Designing a nanobody against a bacterial PIN domain protein

The chemical problem at this site is a mixed surface: tryptophan, methionine, phenylalanine and prolines lie among glutamines and acidic side chains. A binder has to cover the greasy parts while leaving polar groups with partners or water. Every structure and binding effect here is computed, not measured.

The target, a PIN domain-containing protein: MKRYLLDTHLIYWWMTADTRLGKATQEIIEQSEIVVSAASIWEMVLKNARGKLPLPPGTITEQFEAQDFVLLPILPRHIEAVRSLACAHADPFDRLLIAQSQDERLTLLTRDAAMLELRLDGVVKG

The starting nanobody, numbered sequentially: QVQLVESGGGSVQAGGSLRLSCAASGRGSKFYTMAWFRQAPGKERENVAVINWNGDSTYYAESVKGRFTISRDNAKNTVYLQMNSLKPEDTAVYYCAAGYFYPINPTSPSGYAYWGQGTQVTVSS

In silico complex, binder last:
């Protein structure tokens, strides 16, 4: 079974039943082992605090666990791995997701054109 | 494939009762929020009731408060709508809806990713 780490936009669209997610990506998520990084939760919480991103009420982490999604903590080794990334992507949350995906041997699923343009192994369009 | 299948619809005289069931199946069918909506002929689909996975946050449309009860059985992965004191105005196709999270707007159809095909409820005077 394929194991995917989702980027933050895909997570948000899944959370909110946003049609931008698309049927094909929805089916991948339904049929795969899904990992959600604490980095994405942190990014969403920060955007919510600034009034930029509405979030559902309740405990988001509990809702992911109820769907058998794996919550991936941020470990010191993930942070150190960001120093070694050869790519020039500037977004610190995206850089951490890339580093975590490499360290944990996960496929990072994303629709972000900037991330896809890096042409990294294990970063796949979703 | 995720499926929602409604059952329990039918015809009943005013003042009667019906119990609708909606069984969820397939991988990824453990839904945090489930809801009942209904659509009468010529009208827009409207929310009837909302329940979270543990039953803590329920919502009822004003037209059904005190008469309808939403509940769920997570072991059977099924949500129910107990409809008592039925009125002709309750005649509609009833739809089960489900979402992985409690929606920001739980009464809006847009907050739910999955829908059943519906079951007809007809209440005669």

Initially, the binder's CDR3 sets Y100 and F101 against the target's helical W14, Y102 and I104 against its P54–P57 loop, and Y114 against Q26 and E30. In CDR1, R27 meets the target's Q31, Y32 meets Q63, and K30 forms a salt bridge with D68. Below, edited positions belong to the binder and their partners to the target. Each variant is built on the working design, the best so far.

For the W53R+Y100F variant, we'd expect much stronger binding than the start's. Position 53, in CDR2, makes no steady contact either way. F100 keeps the tyrosine's contacts with W14 and Q67, while the binder's R27 and K30 both gain contact with Q67. Shedding a hydroxyl may make the ring easier to bury, but neither edit is isolated. Both enter the working design.

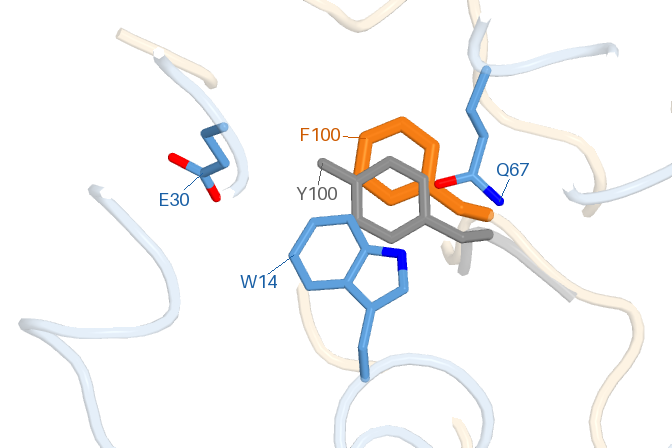
Y100F beside W14, E30 and Q67, with the old side chain gray, the new one orange and target residues blue. Each close-up shows one of several predicted models, with close polar atoms joined by dashes; the text goes by what most predictions agree on, which may be fewer bonds.

Binding-wise, K30R+P103L is predicted to be badly impaired, with no reliable pose. K30 had touched Q67 and paired with D68, while P103, in CDR3, only grazed P57. Arginine keeps the charge, so simple electrostatics doesn't explain this.

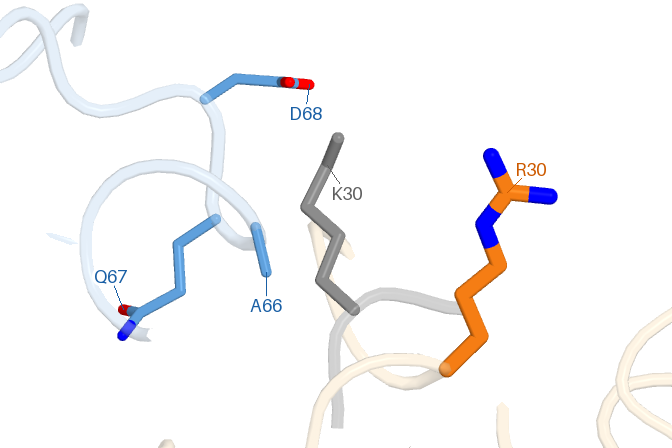
K30R laid onto the earlier pose, near A66, Q67 and D68.

Grafting F101L+I104V onto the working design greatly loosens its modelled grip, and the pose becomes uncertain. F101 had spanned W14, M15, Q63, F64 and Q67, and I104 had covered P54, L55 and P56. Both replacements are smaller and plausibly underfill these patches.

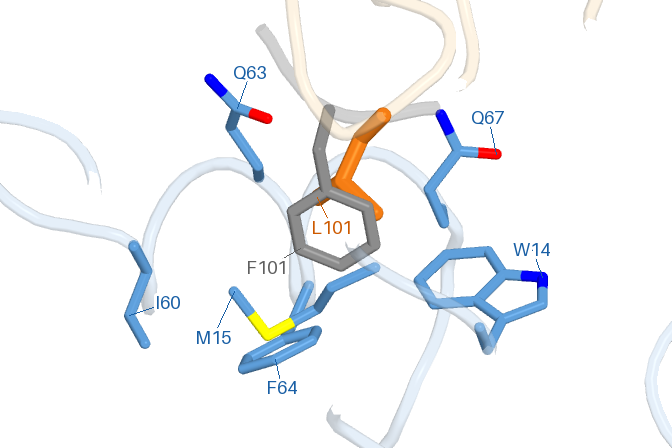
F101L among W14, M15, Q63, F64 and Q67.

With Y32H+Y114N in place, the binder is predicted to bind far more loosely and finds no dependable pose. Y32 had rested against Q63, and Y114 had hydrogen-bonded to Q26 and E30. The replacements are polar but may lack tyrosine's reach.

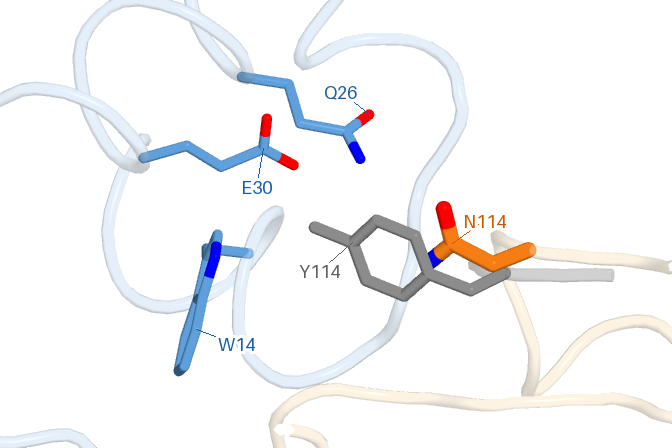
Y114N near W14, Q26 and E30.

Think of P103L alone as a major predicted downgrade, again without a credible pose. Since the proline hardly meets the target, its ring probably holds CDR3 in shape. This edit could account for the K30R+P103L result, leaving K30R unjudged.

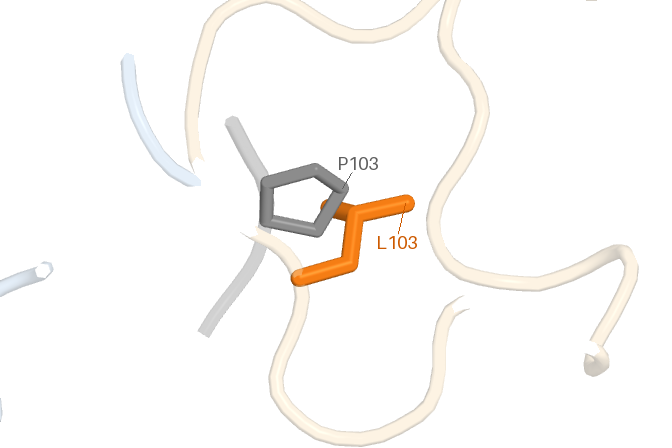
P103L, with no target residue close enough to draw.

For F100R+Y102M, we'd expect much weaker binding than the working design's. R100 keeps W14 and Q67, adding a salt bridge to E30 and a backbone hydrogen bond to Q67. M102 preserves the P57 contact and the backbone bond to Q63. However, the binder's R27 loses E30 and Q67, and K30 loses Q67, so the new salt bridge may come at CDR1's expense.

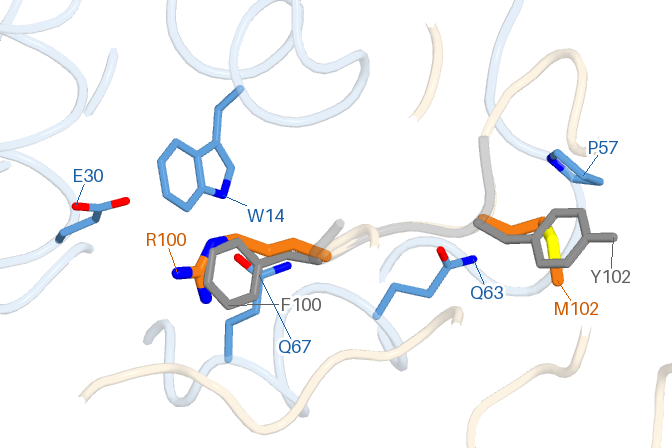
F100R and Y102M with W14, E30, P57, Q63 and Q67.

In predicted binding, K30S+F101Y is severely impaired, with no trustworthy pose. Serine cannot supply the salt bridge to D68, and tyrosine brings a hydroxyl toward the greasy W14, M15 and F64. Either could be responsible.

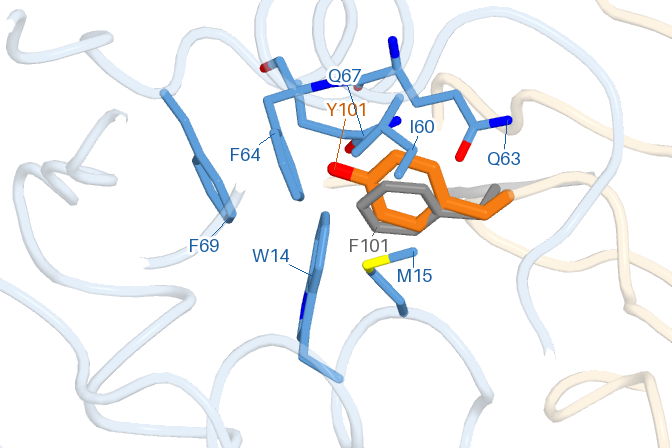
F101Y among W14, M15, Q63, F64 and Q67.

Adding R27K+F101Y sharply weakens the modelled grip and leaves the pose unresolved. R27 had hydrogen-bonded to the backbone of E30 and Q67, which lysine is less equipped to bridge. Still, F101Y appears in consecutive losses, casting suspicion on its hydroxyl.

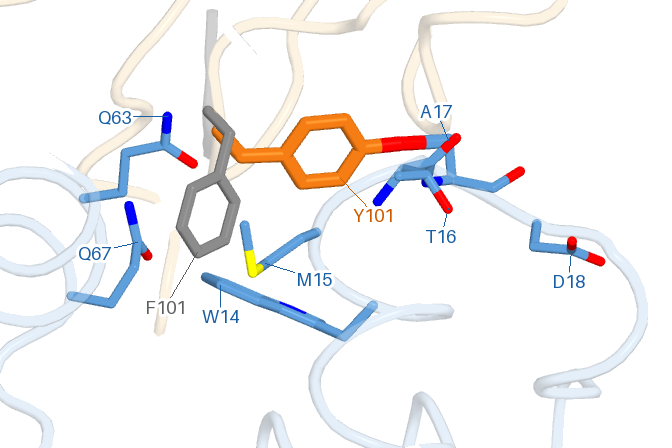
F101Y near W14, M15, Q63 and Q67.

Once Y112I is made in CDR3, the binder is expected to bind far more loosely. Either side chain just brushes A17. New contacts form with T16, P56 and Q67, but the binder's R27 loses E30 and Q67, and K30 loses Q67. The tyrosine may support the loop arrangement that lets CDR1 seat.

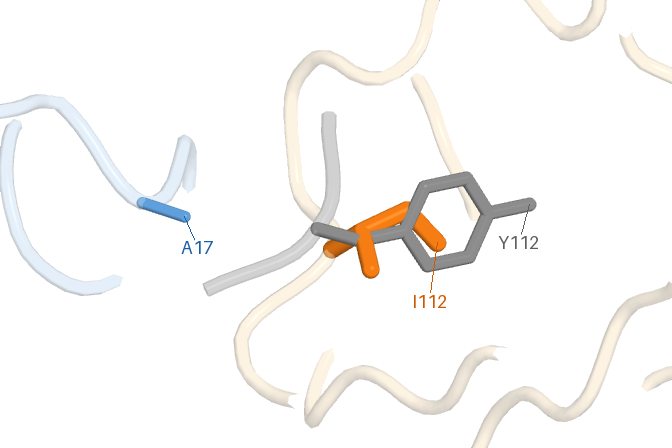
Y112I beside A17.

Count R27Y+Y114I as a predicted downgrade. Y27 still contacts E30 and bonds to its backbone, but drops the bond to Q67. I114 only skims Q26, and its hydrocarbon side chain cannot replace the hydrogen bonds to Q26 and E30. The binder's F100 gains a backbone bond to Q67, apparently too little compensation.

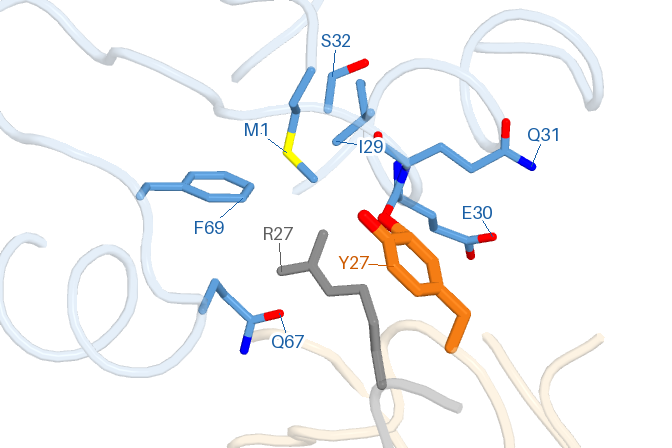
R27Y near E30, Q31 and Q67.

For G99I+Y102A, we'd expect stronger binding. In CDR3, I99 reaches A17 where glycine had no steady contact. A102 keeps both the P57 contact and the backbone bond to Q63, so neither needs the ring, and the binder's F100 gains a backbone bond to Q67. The credit can't be divided, and both edits are carried forward.

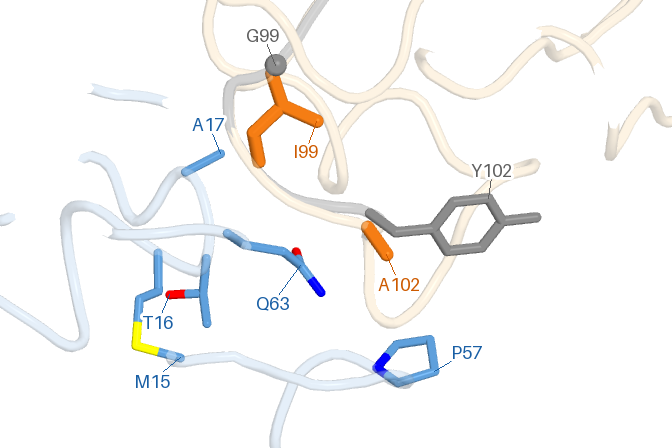
Y102A and G99I with M15, T16, A17, P57 and Q63.

As for binding, R53G+F100Y is predicted to be impaired. G53 gives up a marginal touch on A66. Y100 retains W14 and Q67 but loses the backbone bond, and CDR1 sheds contacts with E30 and Q67. This echoes the opening variant, although the same positions again change together.

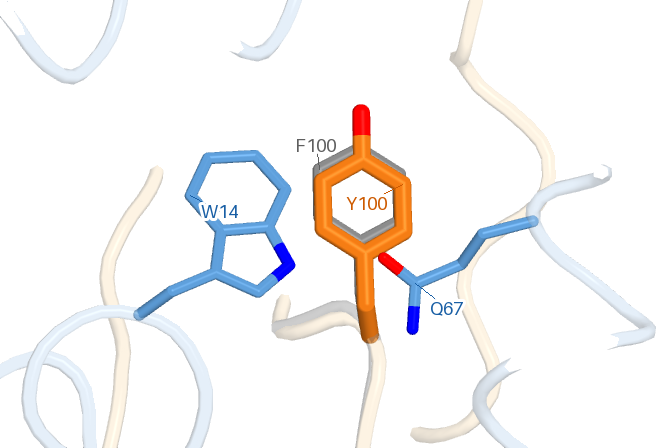
F100Y beside W14 and Q67.

Grafting on K30Y+A102Y greatly loosens the predicted grip, and no convincing pose emerges. Position 30 loses the charge that paired with D68. Tyrosine at 102 was tolerated earlier, so the lysine edit is the likelier cause, though the ring may fit differently now that I99 is present.

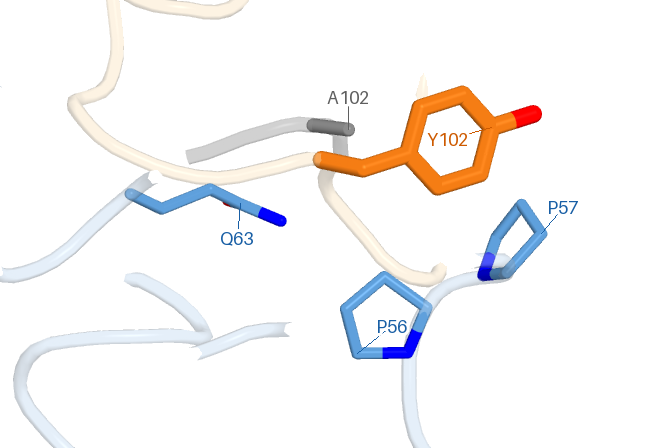
A102Y near P56, P57 and Q63.

With F100R+A102F, the binder should bind far more loosely, by prediction. R100 keeps W14 and Q67, but loses the backbone bond and forms no salt bridge this time. F102 adds P56 to its P57 contact while losing the backbone bond to Q63, and CDR1's contacts rearrange. Extra packing seems a poor trade for those bonds.

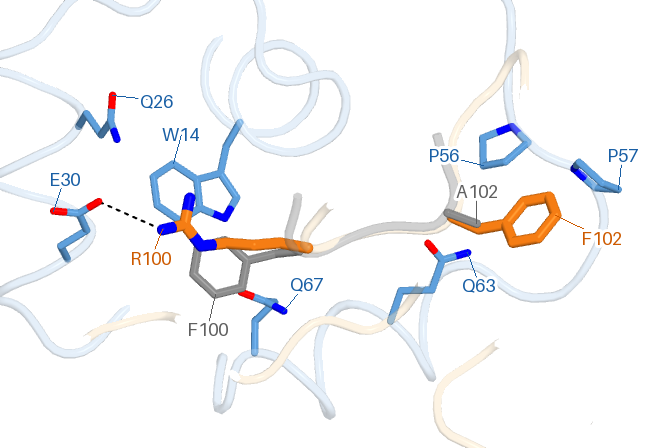
F100R and A102F with W14, E30, P56, P57, Q63 and Q67.

Think of N52D as a predicted upgrade. Neither residue at this CDR2 position steadily touches the target, so contacts don't explain it. Aspartate might steady the loop beside the binder's R53. It joins the working design.

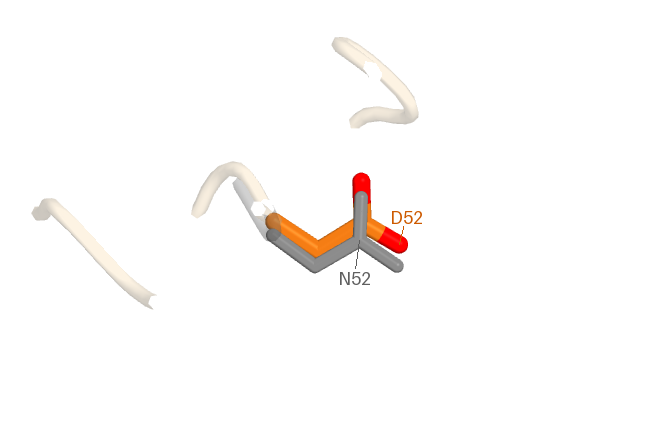
N52D, with no target residue close enough to draw.

For F101L+Y114L, we'd expect much weaker binding, and the pose is indeterminate. Leucine replaces both the ring at the center, which now also reaches P56, and the hydrogen-bond partner of Q26 and E30. Both losses plausibly matter.

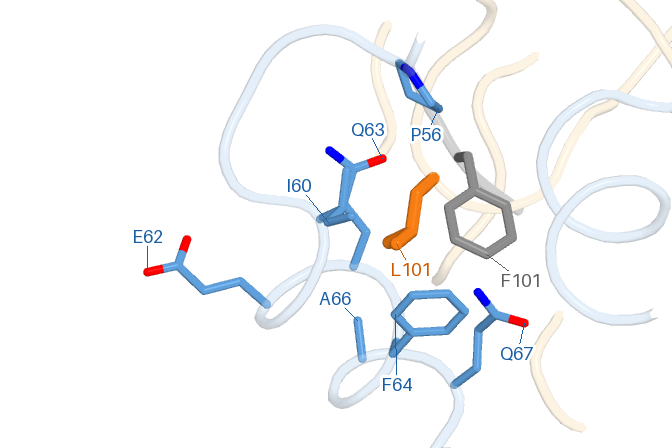
F101L laid onto the earlier pose, near P56, Q63, F64 and Q67.

Binding-wise, K30E+F101M is heavily impaired in the prediction. The binder's new glutamate bonds through its backbone to Q67, but forfeits the salt bridge and brings like charge toward D68. M101 keeps W14, M15, Q63 and F64 and adds I60, yet loses P56 and Q67, suggesting a flexible chain imperfectly replaces a flat ring.

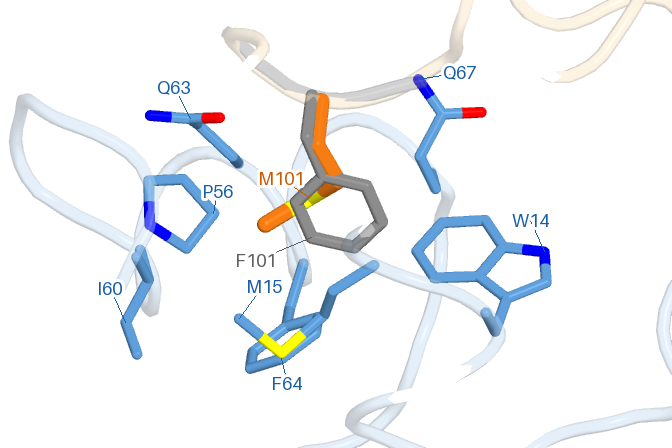
F101M among W14, M15, P56, I60, Q63, F64 and Q67.

Putting R53L+I104S onto the working design greatly loosens its computed grip. L53 grazes A66 just as arginine did. S104 abandons P54, L55 and P56 and scarcely reaches P57, while the binder's R27 slips from E30 and Q67 to M1. Losing hydrophobic cover on the target's loop is the more apparent cause.

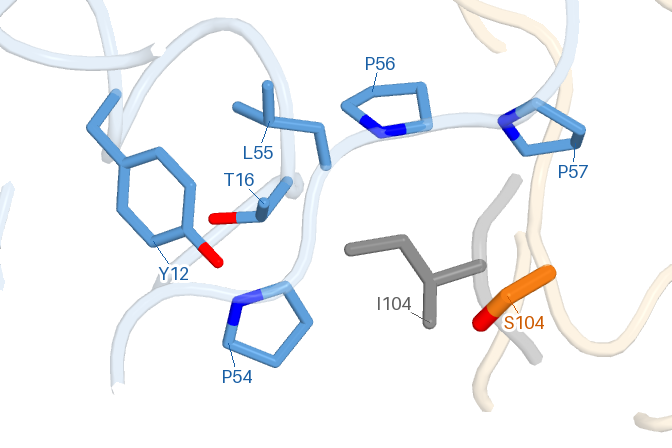
I104S near P54, L55, P56 and P57.

The best design overall carries N52D+W53R+G99I+Y100F+Y102A. It has a confidently modelled interface and is predicted to bind much more strongly than the start.

Its sequence: QVQLVESGGGSVQAGGSLRLSCAASGRGSKFYTMAWFRQAPGKERENVAVIDRNGDSTYYAESVKGRFTISRDNAKNTVYLQMNSLKPEDTAVYYCAAIFFAPINPTSPSGYAYWGQGTQVTVSS

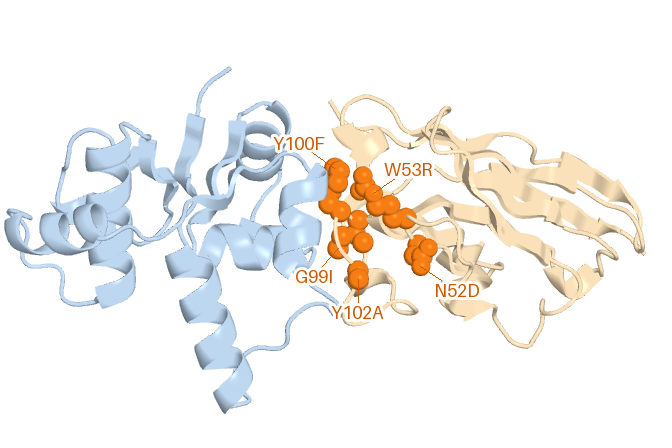
The final complex, with the target pale blue, the binder pale orange and side chains that differ from the start as orange spheres.

For this target, the predictions favor a hydrophobic CDR3 center: phenylalanine at 100 against W14 and Q67, phenylalanine at 101 against W14, M15 and F64, and isoleucine at 104 over P54–P56. Alanine suffices at 102, alongside I99, because the bond to Q63 comes from the backbone. Around the rim they favor polar partners: Y114 for Q26 and E30, R27 for the backbone of Q67, K30 for D68, and Y32 against Q63. Most of these preferences come from paired edits and remain tentative.

Single edits give firmer support to keeping P103 and Y112 and choosing D52, although these make little or no target contact. The predictions argue against arginine at 100, a hydroxyl or non-aromatic side chain at 101, shrinking 104, removing the tyrosine at 114 or the positive charge at 30, and gaining new contacts at the cost of CDR1's hold on Q67.